# Side-chain swaps in a minibinder against a Halioglobus thioesterase

The target is a thioesterase from Halioglobus, possibly a single domain of it.

Target sequence: MKQKDENTQRKHIDLPESFFFSTEYEVLYSDVNSANHLGADRVLPIAMEAQLRFIKRLGYTDAMAFEDAGLIMAHSEVQYLSEAKYGEKLLIELTPSNLGRKSFNLVYRIQNLTQDRELARVVTTLLFFDYQASCVIEVPETFRDRIAKVQASNRC

Starting binder sequence: GLTGYFSVDMGFDEDEGRVVSVTAELTVYDDDDNVVYAARKTADPLSRRDDPGAIARQLQRDIFAN

Co-folded model of the target and the binder:
């Protein structure tokens, strides 16, 4: 007796209708393997570069330590869709979502502008961590205010 | 060409609100959606002195080094 294989579908990341922030990234020599392919393990670090740029866009001087806290990535997902080569230009789009009491998500679409195709999708779940008190804290109200301020400035 | 899906999950201590485990998982698919590689690595338990972010980065390096 053979069981129908209805639930073996490839995992998938859904995208929002729009993205809050974007930045360009040029694939570096250190990002590629000897076959001139972007290493799969480089996609999440490249998304993290975009996260740092986004945090600076919010007005923070130090994207690694702000709000008297740091960020812990409680969850991440990467969907790999295509490849990239040395020197190709990527567009990294991201938006915050599910901005809850103690956590928020960032959703990313990474596009290969040189090849005109989607490279990857990323979702991260982030928590603010107070290293002095050694605990997860609520998402700071000032952080929420900065997101709202940037959203208002993006209207054209 | 090959496609894939990678995830990292942190497990928290219910009483203390701190990270006590980290699990990383990779699945690689061929053009016919067959799994051609899968790996899972867990660090459990973490001590209070462990840096969960550094541990997650190390698990990722270990998984993709294979």
């Amino acid at each position: 007796m053979k069981q129908k294989d209805e639930n073996t579908q490839r995992k998938h990341i859904d995208l929002p209708e729009s993205f809050f922030f974007s930045t360009e990234y040029e694939v570096l020599y250190s990002d590629v393997n000897s076959a001139n392919h972007l290493g799969a393990d480089r996609v999440l670090p490249i998304a993290m570069e975009a996260q740092l740029r986004f945090i600076k866009r919010l007005g923070y001087t130090d994207a690694m330590a702000f709000e008297d806290a740091g960020l812990i990535m409680a969850h991440s997902e990467v969907q790999y869709l295509s490849e990239a080569k040395y020197g190709e230009k990527l567009l990294i789009e991201l938006t915050p979502s599910n901005l809850g009491r103690k956590s928020f998500n960032l959703v990313y679409r990474i596009q290969n502008l040189t090849q005109d195709r989607e490279l990857a999708r990323v979702v991260t779940t982030l928590l603010f961590f107070d290293y002095q008190a050694s605990c997860v804290i609520e998402v700071p109200e000032t952080f929420r205010d900065r997101i709202a301020k940037v959203q208002a400035s993006n209207r054209c | 060409g090959l496609t894939g899906y990678f995830s990292v999950d942190m497990g928290f201590d219910e009483d203390e609100g701190r990270v006590v485990s980290v699990t990383a998982e990779l699945t690689v698919y061929d053009d016919d959606d067959n799994v051609v590689y899968a790996a899972r690595k867990t660090a459990d338990p973490l001590s209070r002195r462990d840096d969960p972010g550094a541990i997650a980065r190390q698990l990722q390096r270990d998984i993709f080094a294979n």

All structures and binding effects described here are computed, and none has been measured.

## Proline in place of Phe6

With proline in place of Phe6, predicted binding is greatly reduced, and the starting design remains the reference. Phe6, in the binder's first strand, forms a backbone hydrogen bond with target Val78 and rests against Val78 and Tyr80. The mutant cannot be placed reliably on the target. Proline has no amide hydrogen and restricts the backbone, so it probably disrupts the pairing of the two strands.

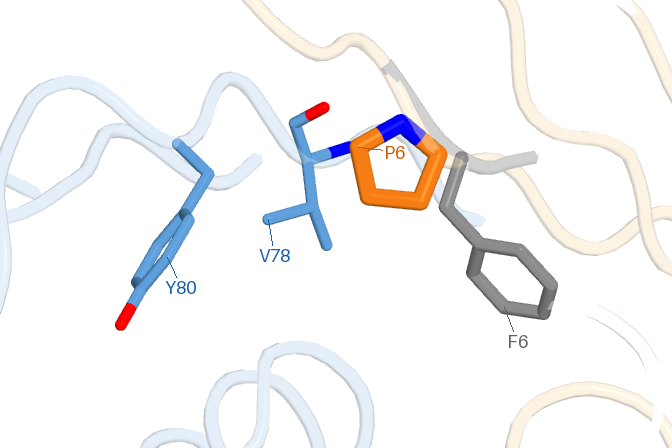
Proline in place of Phe6 near target Val78 and Tyr80, with the old side chain gray, the new one orange and target residues blue. Only one of the repeated predictions is pictured each time, with dashes for its possible hydrogen bonds; only those that persist from model to model count as bonds in the text.

## Phenylalanine in place of Tyr5

Phenylalanine in place of Tyr5 is predicted to be helpful, and this mutant becomes the reference. The first-strand tyrosine lies against target Lys11, Glu77 and Gln79 and hydrogen-bonds to Glu77. Phenylalanine gives up that bond but keeps the packing and extends it to target His12 and Ile13. A wholly nonpolar ring seems to suit this patch better.

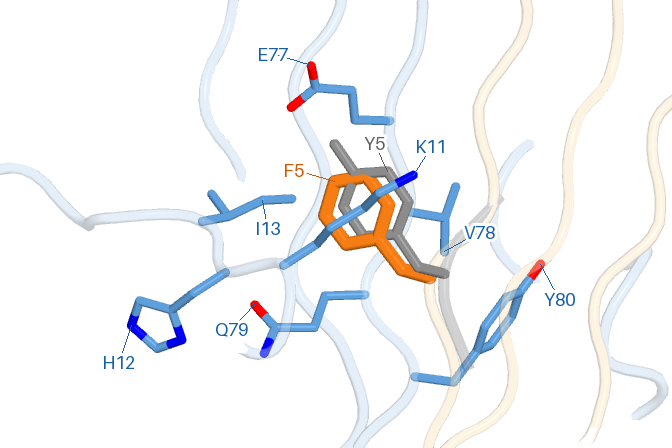
Phenylalanine in place of Tyr5, with target Lys11, His12, Ile13, Glu77 and Gln79.

## Serine in place of Phe6, glutamine in place of Gly17, asparagine in place of Gly53

The predicted effect of these three swaps is positive, and all are carried forward. Ser6 keeps the backbone bond to target Val78 and the contact with Tyr80, to which it adds a hydrogen bond. In a binder loop, Gly17 only grazes the target, whereas glutamine lies against target Ser134 and Cys135 and bonds to the Val136 backbone. In the binder's helix, Asn53 brushes target Met73, where glycine had no lasting contact.

Binder Phe12 loses its packing with target Leu127, as does binder Gln60 with target Asp41. The new polar contacts may outweigh these losses, but no single swap can be credited.

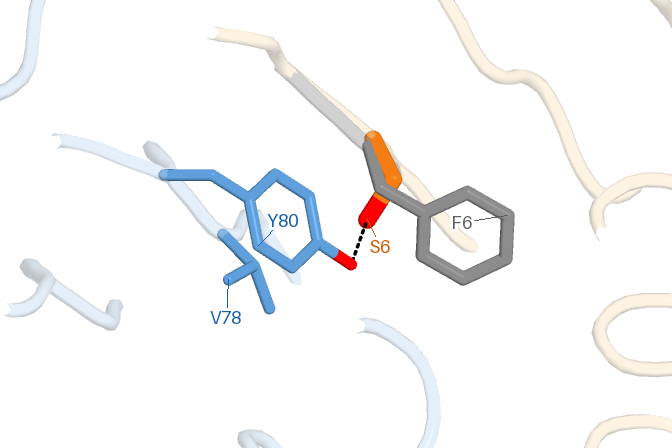
Serine in place of Phe6, with target Val78 and Tyr80.

## Isoleucine in place of Leu26

Isoleucine in place of Leu26 leaves predicted binding essentially unchanged and is not kept. The leucine, in the binder's second strand, only skims target Tyr80, and isoleucine has no persistent contact. Binder Arg57 gains a contact with target Pro45, to no evident benefit.

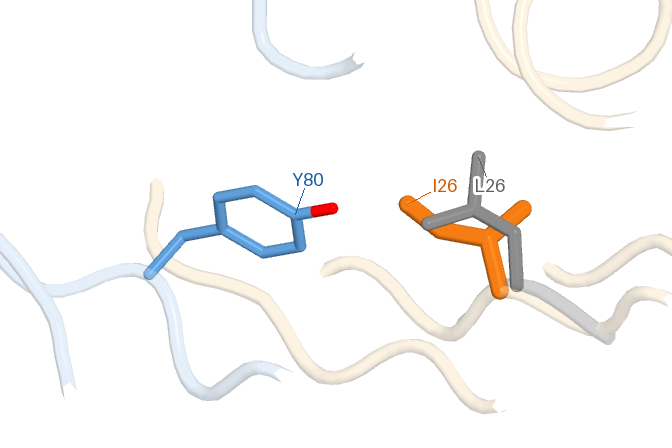
Isoleucine in place of Leu26, with target Tyr80.

## Asparagine in place of Gln60

With asparagine in place of Gln60, the mutant is expected to be a stronger binder and becomes the reference. The glutamine, on the binder's helix, has by now no stable hold on the target. Asparagine hydrogen-bonds to the backbone of target Asp41 and sits against Leu44, suggesting that the shorter side chain positions its amide better.

Elsewhere, binder Met10 gains packing with target Ile72, and binder Phe12 trades target Val136 for Ala74 and Leu127. Binder Thr3 and Val8 lose contacts with target Leu81 and His75, respectively.

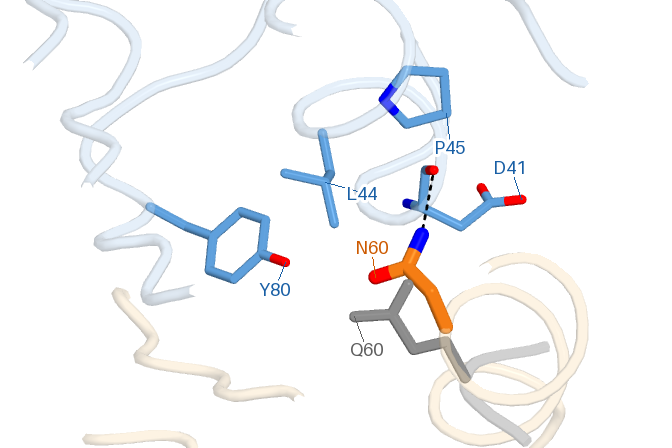
Asparagine in place of Gln60, with target Asp41, Leu44, Pro45 and Tyr80.

## Glutamate in place of Asp32, tyrosine in place of Asn53, leucine in place of Phe64

Together these swaps are predicted to be harmful, so the reference stands. Binder loop position 32 has no lasting target contact with either acid. Asn53 now bonds to the backbones of target Leu71 and Met73, while tyrosine bonds to and rests on Met73 alone. Phe64, on the binder's helix, covers target Ala40, Asp41 and Tyr80, but leucine reaches only Ala40. Either loss could contribute, as could shifts in other contacts.

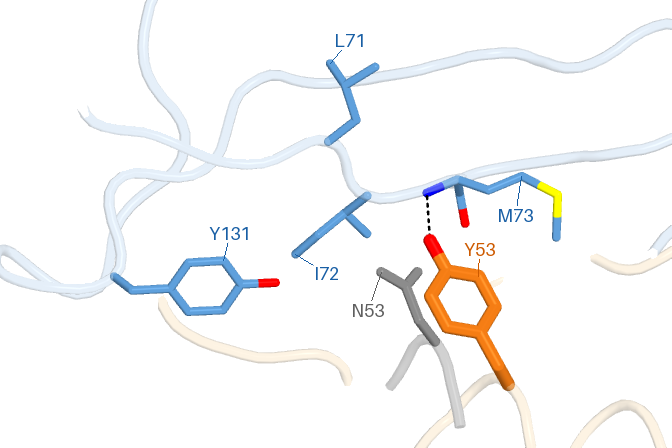
Tyrosine in place of Asn53, with target Leu71, Ile72, Met73 and Tyr131.

## Valine in place of Ala43

Predicted binding is about the same with valine in place of Ala43, and the reference is retained. Neither residue, in the binder's third strand, engages the target.

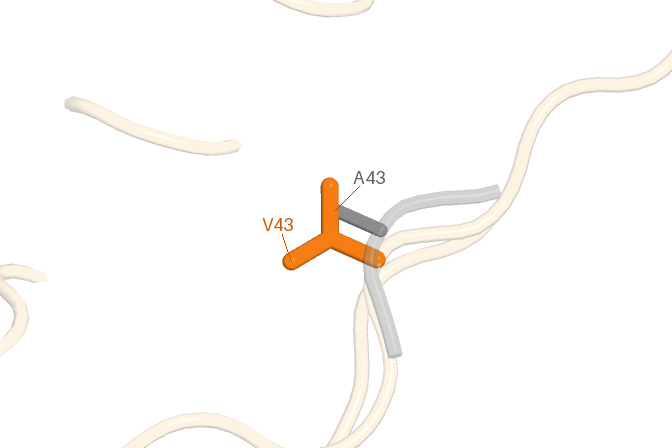
Valine in place of Ala43, with no target residue near enough to be drawn.

## Leucine in place of Thr27, isoleucine in place of Asp44, valine in place of Ile55

This combination is predicted to be harmless but brings no gain, and it is set aside. Leu27, in the binder's second strand, reaches target Lys11, which threonine does not. Binder positions 44, in a loop, and 55, in the helix, stay out of steady contact, and binder Gln17 loses its packing with target Cys135.

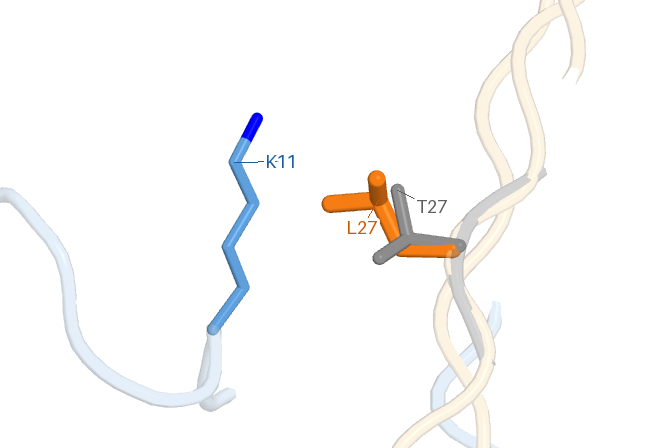
Leucine in place of Thr27, with target Lys11.

## Glutamine in place of Phe64

Glutamine in place of Phe64 has a negative predicted effect and is discarded. It still touches target Ala40 and Asp41, but a hydrogen bond to Tyr80 replaces the ring's packing there. Binder Asn60 loses both its target contacts, and binder Asp30 loses its backbone bond to target Arg10. The aromatic ring may hold the helix against the target in a way that a flexible polar side chain cannot.

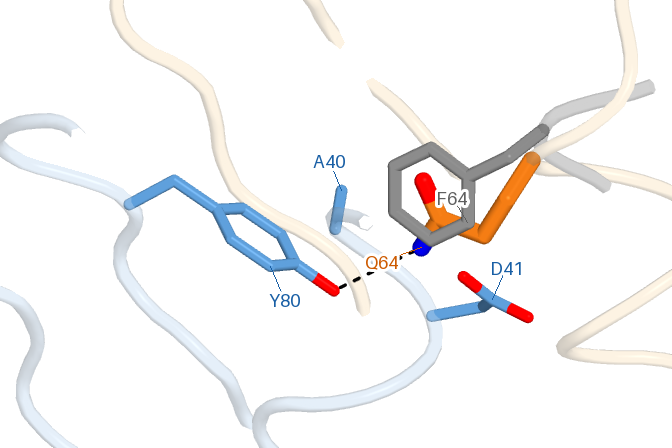
Glutamine in place of Phe64, with target Ala40, Asp41 and Tyr80.

## Alanine in place of Phe5, leucine in place of Met10, tyrosine in place of Asp33

This mutant is expected to be a weaker binder than the reference and is dropped. Ala5 keeps target Lys11 but loses Ile13, Glu77 and Gln79. Leu10, in the first strand, reproduces methionine's packing with target Ile72, Met73 and Ala74 and its backbone bond to Ala74. In a binder loop, Tyr33 touches target Arg10 but cannot form the aspartate's salt bridge. The missing ring and charge are plausible causes, though neither is tested alone.

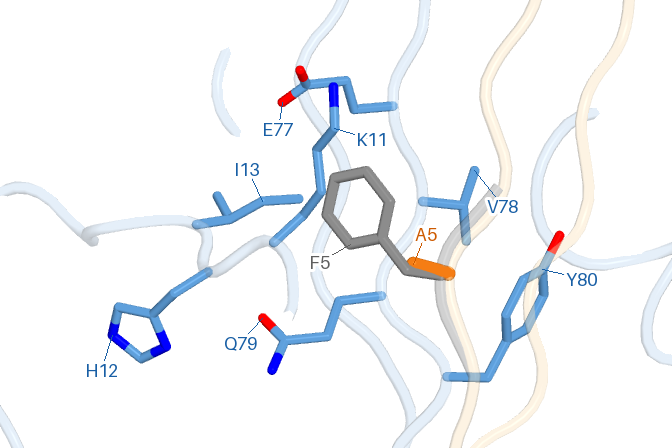
Alanine in place of Phe5, with target Lys11, Ile13, Glu77 and Gln79.

## Leucine in place of Phe5, tyrosine in place of Asp33, glutamine in place of Asn60

Predicted binding is sharply reduced by these swaps, and none is kept. Leu5 retains target Lys11 and Gln79 but not Ile13 or Glu77. Tyr33 has no steady contact with target Arg10, and binder Tyr29 and Asp30 also let go of it. Gln60 touches target Leu44 but lacks the bond to Asp41. Loosening three sites at once may explain the size of the drop.

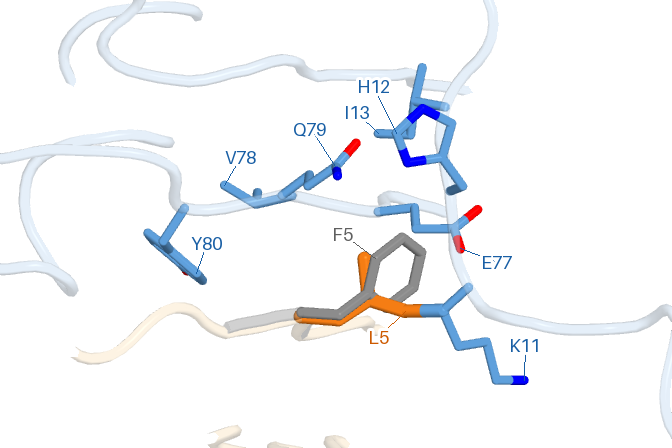
Leucine in place of Phe5, with target Lys11, Ile13, Glu77 and Gln79.

## Alanine in place of Leu59

Alanine in place of Leu59 has a neutral predicted effect, and the reference stays. Neither side chain at this binder helix position holds the target. Added contacts elsewhere, with target Ile72 and Ser76, bring no apparent advantage.

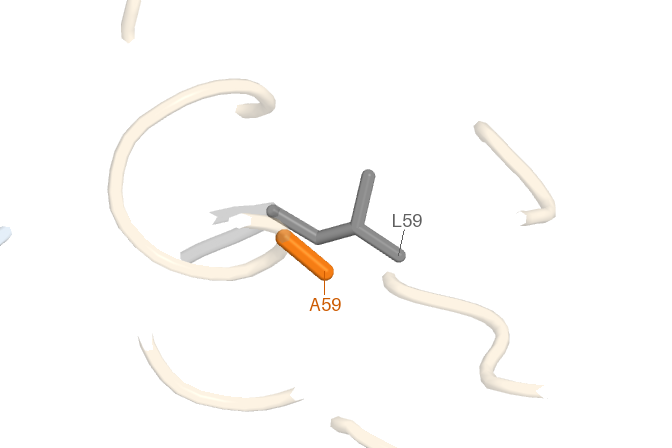
Alanine in place of Leu59, with no target residue near enough to be drawn.

## Leucine in place of Thr27

On its own, leucine in place of Thr27 leaves predicted binding much as it was and is not adopted. It again reaches target Lys11, which binder Phe5 already touches, and the extra contact appears to be worth little.

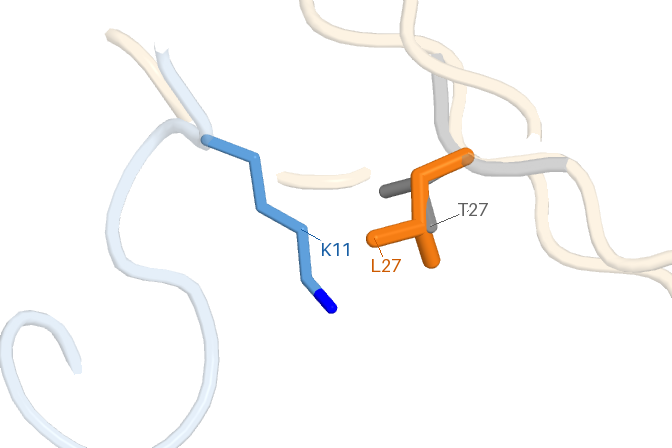
Leucine in place of Thr27, with target Lys11.

## Proline in place of Val19

Proline in place of Val19 is predicted to be harmless, without displacing the reference. Unlike valine, it settles against target Ile72 and Phe129. Binder Phe12 and Gln17 also gain contacts, while binder Met10 loses target Ile72. This binder loop seems to accommodate proline, but the contacts do not explain the lack of gain.

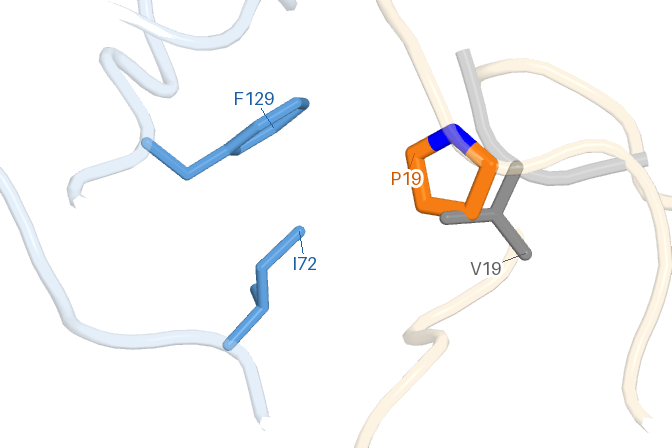
Proline in place of Val19, with target Ile72 and Phe129.

## Proline in place of Asn60

With proline in place of Asn60, the mutant is expected to be a much weaker binder and is rejected. The bond to target Asp41 and the packing with Leu44 disappear, as does the bond from binder Asp30 to target Arg10. A new salt bridge between binder Arg61 and target Asp41 does not compensate. Proline probably distorts the helix as well as removing the amide.

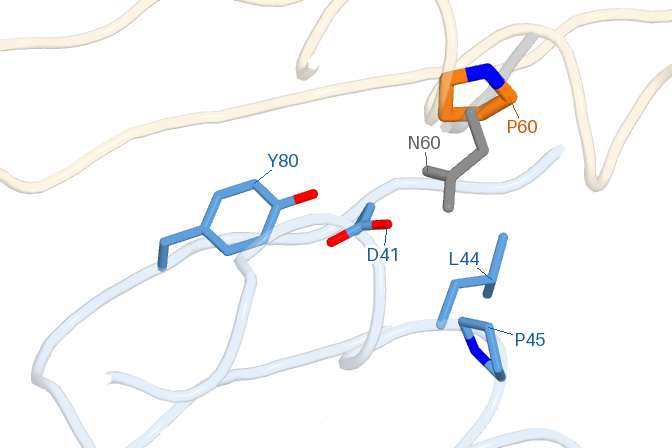
Proline in place of Asn60, with target Asp41, Leu44, Pro45 and Tyr80.

## Arginine in place of Tyr29

Predicted binding is effectively unchanged by arginine in place of Tyr29, and the swap is left out. The second-strand tyrosine rests on target Arg10. Arginine keeps that contact, adds packing with target Thr8 and Gln9, and bonds to the backbone of target Asn7, Thr8 and Gln9. Repulsion from Arg10 might offset these additions.

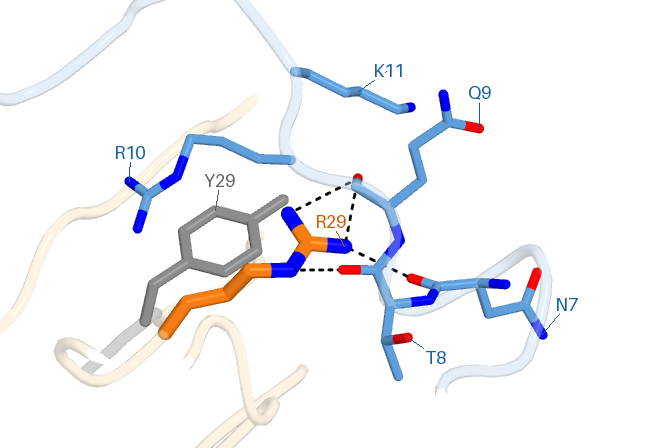
Arginine in place of Tyr29, with target Asn7, Thr8, Gln9 and Arg10.

## The resulting design

The best design carries Phe5, Ser6, Gln17, Asn53 and Asn60. It has a confidently modelled interface and is expected to be a much stronger binder than the starting design.

Final binder sequence: GLTGFSSVDMGFDEDEQRVVSVTAELTVYDDDDNVVYAARKTADPLSRRDDPNAIARQLNRDIFAN

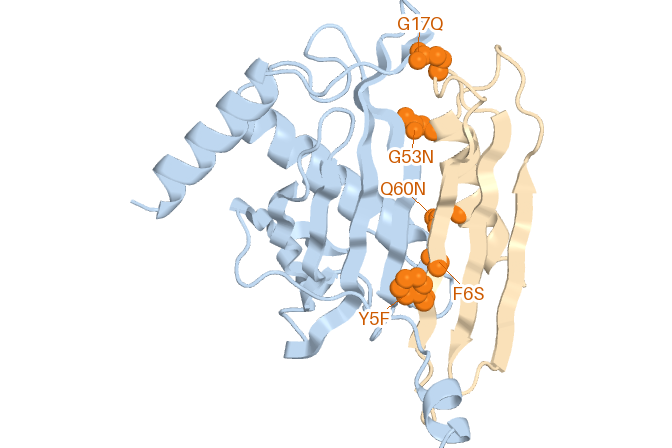
The whole complex, with the target pale blue, the binder pale orange and side chains that differ from the start as orange spheres.

## What the target wants from a binder

The predictions favor an unbroken binder strand whose positions 4, 6, 8 and 10 pair with the backbones of target Tyr80, Val78, Ser76 and Ala74. Along it, phenylalanine is the preferred residue tried at position 5, while Met10 and Phe12 supply nonpolar packing around target Ala74. On the binder's helix, they favor asparagine at 60, bonded to the target Asp41 backbone, and phenylalanine at 64, against target Tyr80.

The small polar Ser6 and the amides Gln17 and Asn53 are supported only as a group. The negative charge of binder Asp33 opposite target Arg10 looks worth keeping, although it is never changed alone.

The predictions argue against proline at binder positions 6 and 60, glutamine at 64 and, less directly, smaller nonaromatic residues at 5. Extra contacts from binder positions 19, 27 and 29 bring no predicted gain.